# Tuning a nanobody against a Tat pathway signal sequence domain protein

The target is a Tat pathway signal sequence domain protein from Acetobacteraceae.

Target sequence: MSRLPPLTGLAVALAVALGLNPAAAQQAQFCDGSLVANSAYTNLVPGARGGAQVEYHVLFQNRHAGGQRLGVRVLDITPIGKISFARVQPGFTLTAGSQAKLIMATIQIPSPGAGAPGPAQFLQALKLECRLL

Starting nanobody, numbered sequentially along the chain: QVQLVESGGGLVQAGGSLRLSCAASGYNFTILSTGWFRQAPGKEREGVAAMNDFNGNTLYADSVKGRFTISRDKGKNTVYLQMDSLKPEDTATYYCAALVEGPTGWTSLQWGQGTQVTVSS

The predicted pose of the binder on its target:
């Protein structure tokens, strides 16, 4: 019998499959680990107009094992419930080994107390497609 | 279930200073971002300053940049707006607002009731 309990291995594998790092800030993996979100956060955006906007920022890193450039396309953000995003980043490219901080989406919050996904839930809902360039 | 309470408003002469406070209270919450908004009579509400509470980054409207400073006391769940070199056009009701994350990871935008700032010439 291994000294490592099966539950420990299962818990780590489950966190990786969900794009979560058990020790970390909001992290996720995409494209079989070739693209990593190292952090995500939300910003409240001030402006001259009434209302409030929330931006979803993500720091991506290209960790493709073969050292190739990635083209990334945003396929969907569907499983976060009934939320209307005012703007969604359609895609980006990322050179090998580099990082980029991107505004992936913006939402308008129309009323006090209205809900929105947190950074971790946003990353879980984010569906991306990568291609080698 | 977070409540935001503004304080520190009042009447001040042009060129003077005021410090607004926004105290947050409640259970099982994390503040992700805090902002100050203002509304003068007959005008739309406008954003004045915002801070990302995780990393401390700040943003300001052009009309207040260099005069207003947003800051936070993490130990007291309180955000401040230091307003220097005040002008009559800064007269408004000032509201704080916060993005608040609950225990489920869902966020909401919470608003305070507002505090009046009046700048006389």

All structures and binding outcomes here are computed predictions, not measurements.

## 1. Ser33 to Asn

Changing Ser33 to Asn in the nanobody's CDR1 makes predicted binding much stronger. The serine rests against the target's Leu44 and hydrogen-bonds to its backbone. Asparagine instead hydrogen-bonds to both the backbone and side chain of target Thr42, and lies along the strand from Thr42 to Leu44.

Its neighbors adjust too. Nanobody Leu59 gains contact with target Asn43, Leu99 trades target Leu44 for Thr42, and Asn52 gives up a hydrogen bond to target Asn43. The gain probably comes from the amide, which reaches farther than a serine hydroxyl and has separate donor and acceptor groups to offer the strand. This variant becomes the parent sequence.

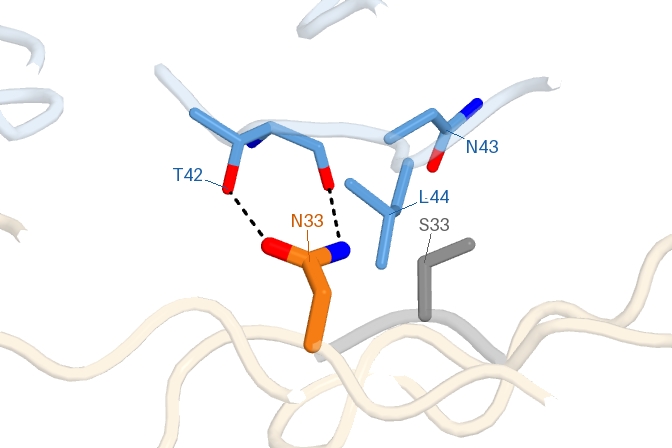
Ser33 to Asn, with the old side chain in gray, the new one in orange, and target Thr42, Asn43 and Leu44 in blue. Each close-up shows one of several predicted models, with close polar atoms joined by dashes; the text follows the consensus of the predictions, so the two can differ.

## 2. Gly35 to Tyr

With Gly35 changed to Tyr in CDR1, predicted affinity is much lower. The glycine only grazes the target's Leu44, and the variant has no reliably modelled binding position. A light contact does not necessarily mean spare room: glycine may be what lets the target strand come so close, in which case an aromatic ring would obstruct it. Gly35 stays.

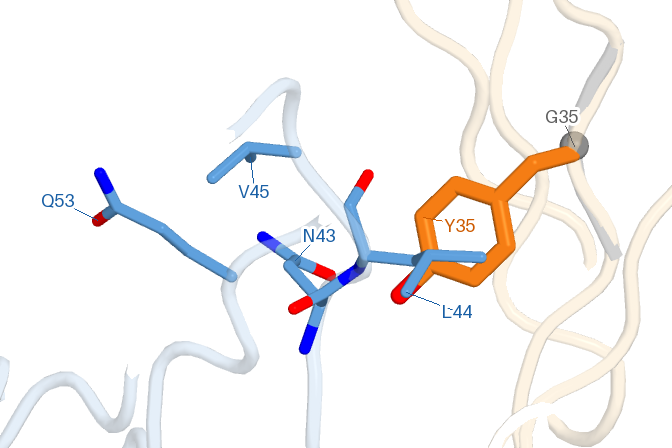
Gly35 to Tyr, laid onto the parent's pose, with target Asn43, Leu44, Val45 and Gln53.

## 3. Ser108 to Gly

Ser108 to Gly, in CDR3, leaves predicted binding about the same. The serine brushes target Gly113, Ala114 and Gly115, while the glycine makes no consistent contact. Nanobody Leu32 also loses touch with target Pro119, and Leu109 loses its backbone hydrogen bond to target Ala114, at no evident cost. The serine side chain seems to contribute little, but removing it gains nothing, so the parent sequence is retained.

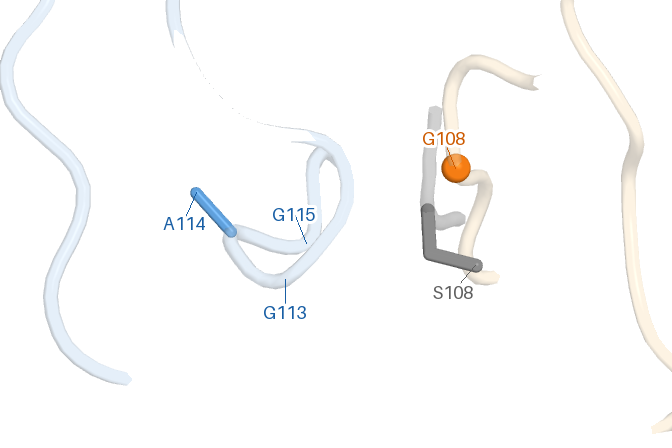
Ser108 to Gly beside target Gly113, Ala114 and Gly115.

## 4. Phe54 to Tyr

Predicted affinity is essentially unchanged when Phe54 in CDR2 becomes Tyr. The phenylalanine just reaches Ala23 in a target helix, and the tyrosine has no lasting contact with the target. An added hydroxyl usually needs a partner to be useful, and it appears to find none at this edge of the interface. The change is not kept.

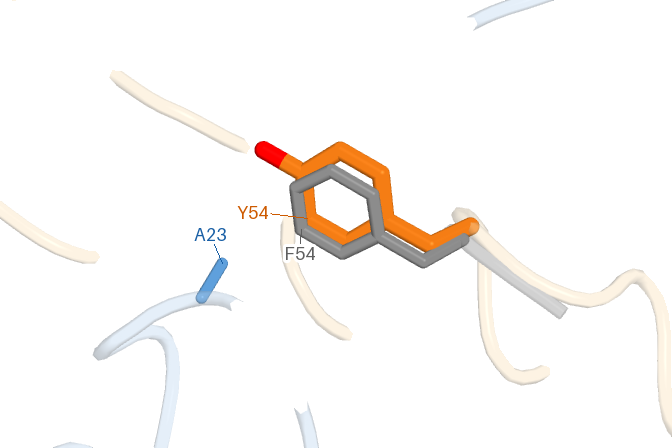
Phe54 to Tyr near target Ala23.

## 5. Leu109 to Tyr

The change from Leu109 to Tyr in CDR3 gives much weaker predicted binding. The leucine does two jobs: its side chain nestles against target Leu44 and Ile109, and its backbone hydrogen-bonds to the backbone of target Gly113 and Ala114. With tyrosine, the complex cannot be modelled with confidence. A long, rigid ring with a polar tip probably fits poorly into this hydrophobic space, and could displace the backbone as well. The parent keeps its leucine.

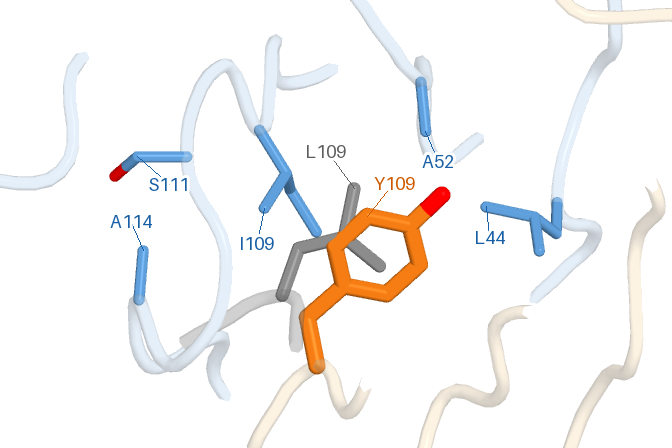
Leu109 to Tyr among target Leu44, Ala52, Ile109, Ser111 and Ala114.

## 6. Ser108 to Pro

Replacing Ser108 with Pro makes predicted affinity much lower. The serine has only glancing contact with target Gly113 to Gly115, yet the proline variant finds no dependable placement on the target. Since glycine is tolerated here, losing the serine hydroxyl is an unlikely cause. More plausibly, the proline ring restricts the backbone between nanobody Thr107 and Leu109, both of which hydrogen-bond to the target's main chain. The variant is set aside.

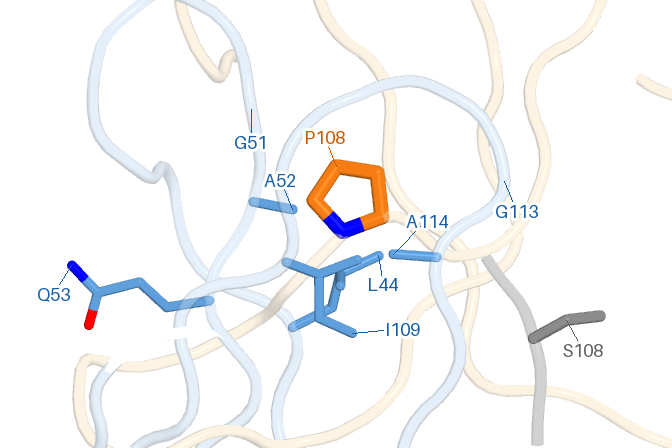
Ser108 to Pro, laid onto the parent's pose, with target residues including Leu44, Ile109, Gly113 and Ala114.

## 7. Asn33 to Tyr

For Asn33 to Tyr, predicted binding is much weaker. The asparagine hydrogen-bonds to target Thr42 and fits closely along Thr42 to Leu44, whereas the tyrosine variant yields no trustworthy model of the complex. Tyrosine can form hydrogen bonds too, but its hydroxyl sits at the far end of a bulky ring, probably beyond where this strand can use it. Asn33 remains.

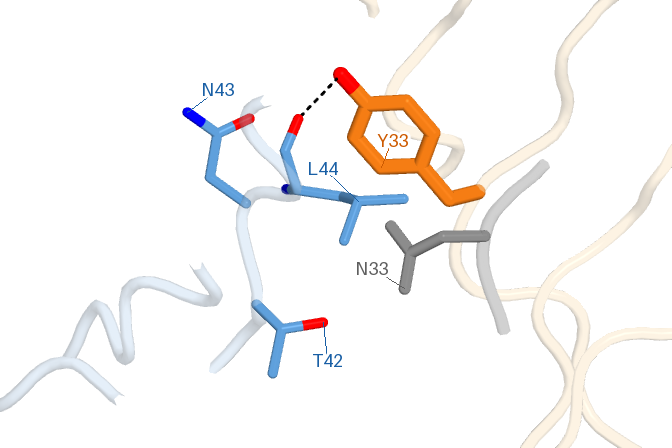
Asn33 to Tyr against target Thr42, Asn43 and Leu44.

## 8. Thr104 to Ser

Changing Thr104 to Ser in CDR3 has little effect on predicted affinity. Both residues hydrogen-bond to target Gln121 through their backbone, which likely explains why the threonine methyl group is dispensable. Nanobody Trp106 picks up a contact with Gln121 as well, without a noticeable benefit. The parent sequence continues with threonine.

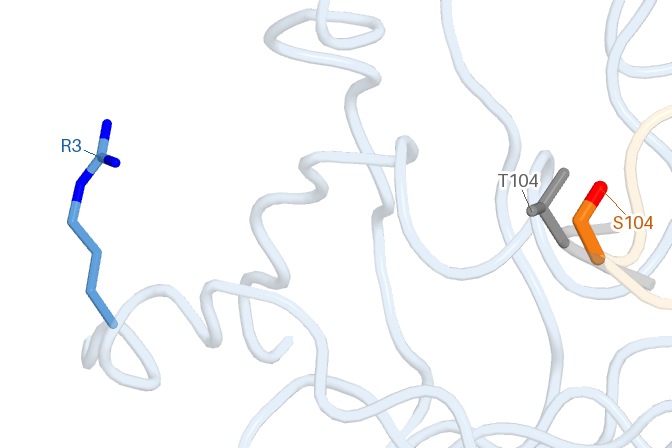
Thr104 to Ser, shown with target Arg3.

## 9. Thr30 to Arg

Predicted binding is stronger after Thr30 in CDR1 is changed to Arg. The threonine has no regular contact with the target, while the longer arginine lightly touches target Ala23 and Gln26. Its reach and polar tip may suit this peripheral patch, although such faint contacts do not fully explain the gain. This variant, carrying Arg30 and Asn33, is the new parent sequence.

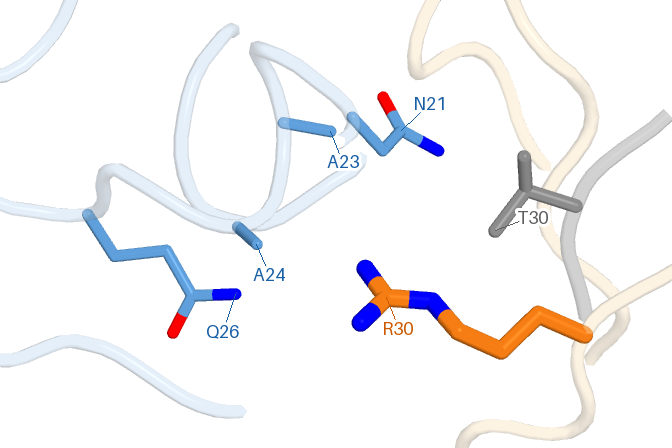
Thr30 to Arg near target Asn21, Ala23, Ala24 and Gln26.

## 10. Leu109 to Val

Leu109 to Val lowers predicted affinity. Valine still contacts the target's Ile109, but the backbone hydrogen bonds that leucine makes to target Gly113 and Ala114 disappear. Valine is shorter and branches right next to the backbone, so it may have to shift the main chain to reach the same hydrophobic surface. Together with the tyrosine variant, this suggests that shape matters here as well as hydrophobicity. Leucine is retained.

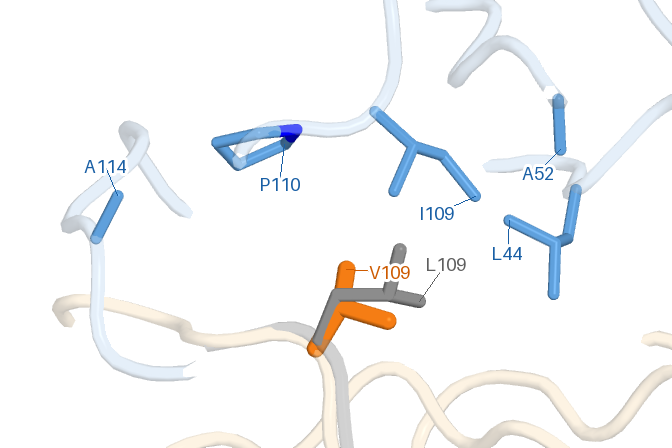
Leu109 to Val with target Leu44, Ala52, Ile109, Pro110 and Ala114.

## 11. Asn33 to Ser

Returning Asn33 to Ser, now with Arg30 present, makes predicted binding much weaker. The hydrogen bonds to target Thr42 vanish, and the serine goes back to bonding with the backbone of target Leu44 while touching Asn43 and Leu44. Nanobody Asn52 regains its hydrogen bond to target Asn43, Leu99 switches from target Thr42 back to Leu44, and Phe54 meets target Ala24.

These contacts do not compensate. Asparagine is favored over serine in both backgrounds, which supports the idea that engaging Thr42 is especially valuable. The parent keeps Asn33.

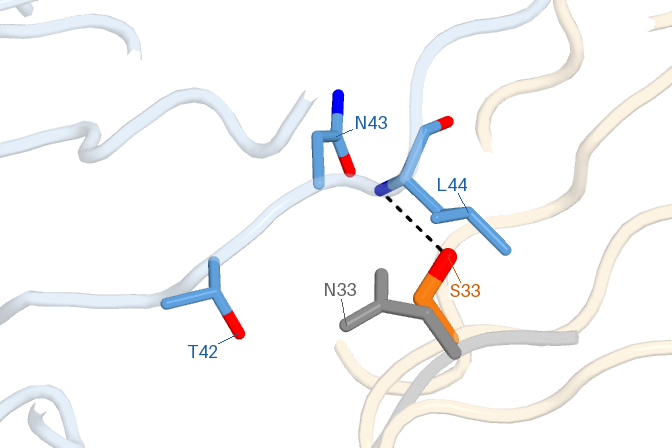
Asn33 to Ser beside target Thr42, Asn43 and Leu44.

## 12. Asn52 to Asp

When Asn52 in CDR2 becomes Asp, predicted affinity is much lower. The asparagine hydrogen-bonds to the backbone of target Thr42, but the aspartate only skims Thr42 and Asn43. A new contact between nanobody Phe54 and target Ala24 does not offset the loss.

The two side chains have nearly the same shape, which points to chemistry as the cause. Asparagine can donate a hydrogen bond to a backbone carbonyl, whereas charged aspartate cannot, and it is also costly to remove from water. The change is dropped.

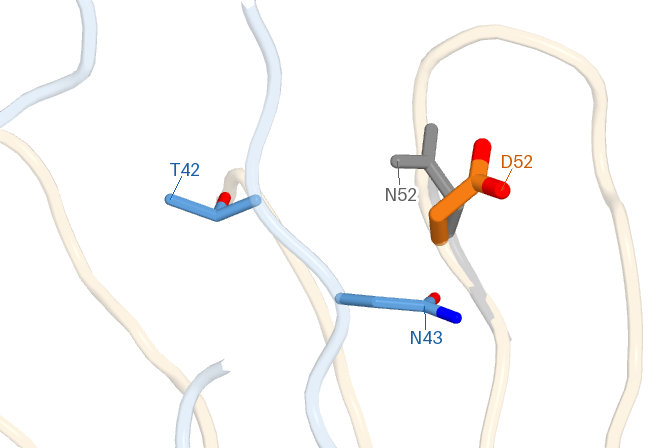
Asn52 to Asp with target Thr42 and Asn43, the parent nanobody laid onto the variant's pose.

## 13. Ser108 to Lys

Changing Ser108 to Lys results in higher predicted affinity. Lysine makes the same light contacts with target Gly113, Ala114 and Gly115 as serine, so the contacts do not account for the improvement. Unlike proline, it can presumably leave the CDR3 backbone undisturbed, with its charged end in water. The variant becomes the parent sequence, adding Lys108 to Arg30 and Asn33.

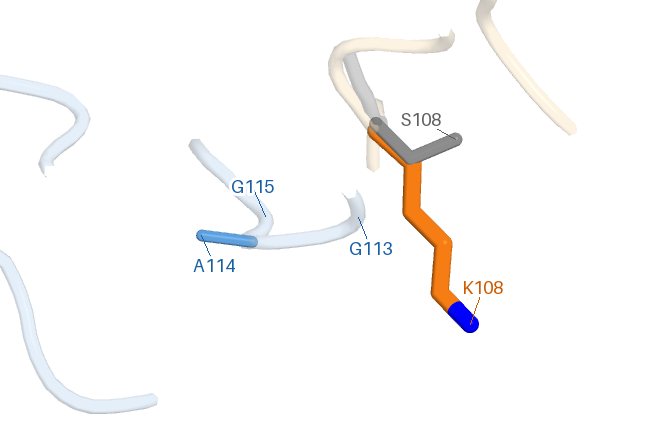
Ser108 to Lys alongside target Gly113, Ala114 and Gly115.

## 14. Trp106 to Thr

Predicted binding is weaker with Trp106 in CDR3 changed to Thr. The tryptophan spreads across Ile80, Gly81 and Ile83 in a target loop and the strand segment from Gly115 to Pro117. Threonine gives up all of this and forms a hydrogen bond to target Gln121, while nanobody Leu109 gains contact with target Ala52. A small polar side chain apparently cannot replace a broad ring covering a largely nonpolar surface. Trp106 stays.

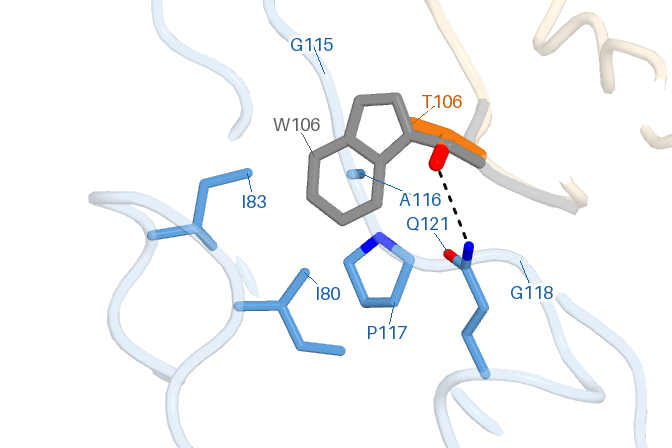
Trp106 to Thr with target Ile80, Ile83, Gly115 to Gly118, and Gln121.

## 15. Gly35 to Tyr

Gly35 to Tyr, made in the parent that now includes Arg30 and Lys108, gives much weaker predicted binding. As before, glycine lies just within reach of target Leu44, and the tyrosine variant has no convincing bound arrangement. The changes at positions 30 and 108 do not seem to relieve the likely crowding here, and glycine is kept.

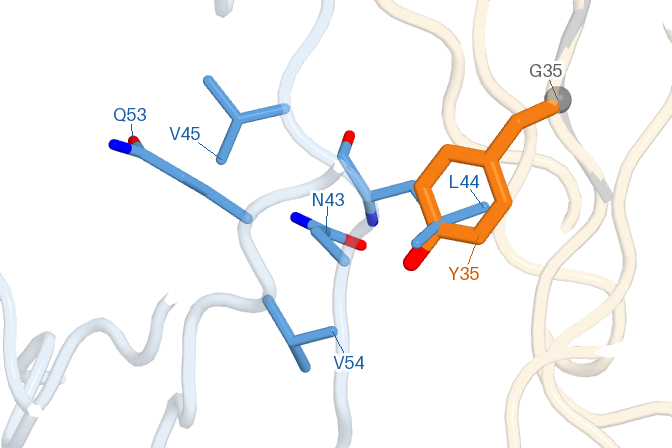
Gly35 to Tyr, laid onto the parent's pose, with target Asn43, Leu44, Val45, Gln53 and Val54.

## 16. Leu109 to Pro

With Leu109 changed to Pro, predicted affinity is much lower. Proline still touches target Ile109, but loses the contact with Leu44 and the backbone hydrogen bonds to Gly113 and Ala114. Elsewhere, nanobody Leu32 separates from target Pro119, and Ala50 from target Leu44. Proline has no backbone NH to donate and constrains the chain, so it probably disrupts the pairing with the target strand and loosens the wider interface. The parent sequence is unchanged.

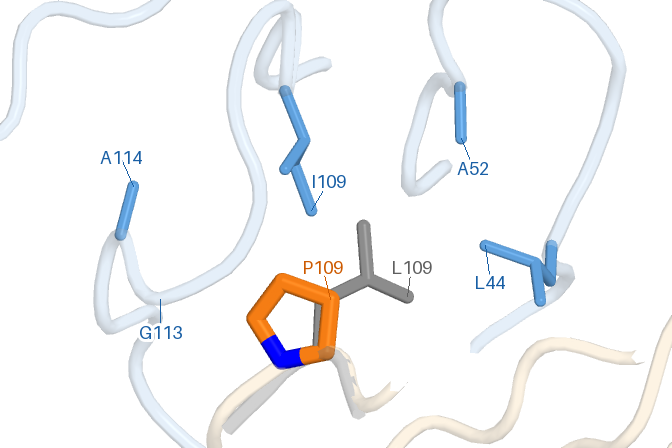
Leu109 to Pro among target Leu44, Ala52, Ile109, Gly113 and Ala114.

## 17. Leu99 to Ser

The change from Leu99 to Ser in CDR3 weakens predicted binding. Leucine sits against target Thr42 and Val54, while serine maintains no contact with the target. Nanobody Asn33 also loses its close packing against Thr42. The leucine therefore seems both to fill a hydrophobic space and to support the neighboring polar contact, which serine is too small to do. Leu99 is retained.

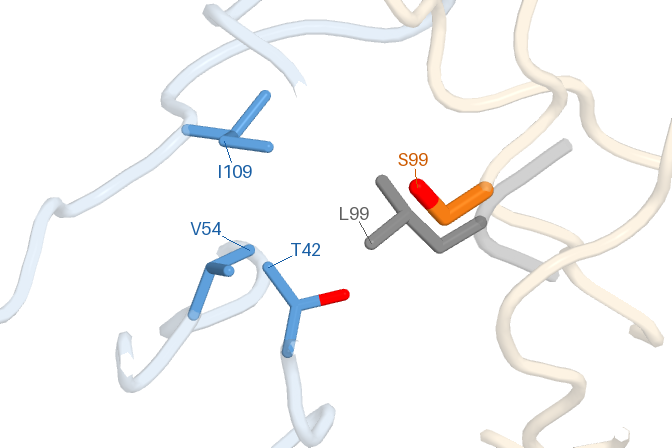
Leu99 to Ser with target Thr42, Val54 and Ile109.

## What this target wants from a binder

The best design combines Thr30 to Arg, Ser33 to Asn and Ser108 to Lys. Its predicted binding is much stronger than that of the starting nanobody, and its interface is modelled with confidence.

Best sequence: QVQLVESGGGLVQAGGSLRLSCAASGYNFRILNTGWFRQAPGKEREGVAAMNDFNGNTLYADSVKGRFTISRDKGKNTVYLQMDSLKPEDTATYYCAALVEGPTGWTKLQWGQGTQVTVSS

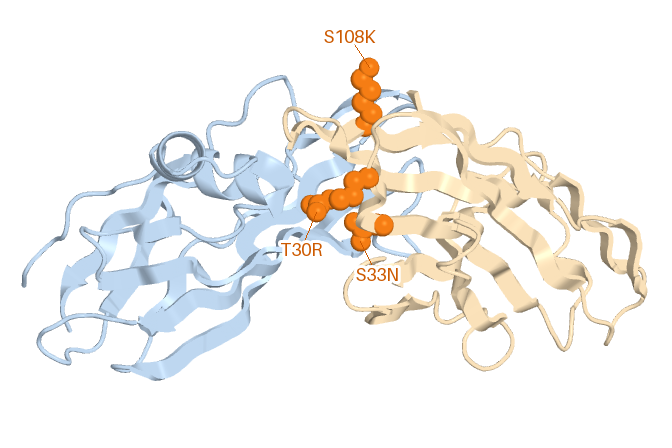
The final complex, with the target in pale blue, the nanobody in pale orange and the side chains that differ from the start as orange spheres.

Along the target strand from Thr42 to Leu44, the predictions favor compact, neutral amides. Nanobody Asn33 and Asn52 both hydrogen-bond to Thr42, and serine or tyrosine at 33, or aspartate at 52, carries a large predicted cost. Position 35 does much better as glycine than as tyrosine, probably because space is tight.

In CDR3, the predictions favor backbone pairing supported by well-fitted hydrophobic side chains. Nanobody Gly105, Thr107 and Leu109 hydrogen-bond to the target's main chain between Gly113 and Gly118. Trp106 covers the patch around target Ile80, Ile83 and Pro117, Leu99 meets target Thr42 and Val54, and Leu109 fits against target Leu44 and Ile109. The changes to avoid are small polar residues at 99 or 106, valine or tyrosine at 109, and proline at 108 or 109.

Lightly contacting positions offer more freedom. Tyrosine at 54, serine at 104 and glycine at 108 leave predicted affinity about the same. The long, positively charged Arg30 and Lys108 each raise it, though neither forms a modelled salt bridge and the reason for their benefit remains uncertain.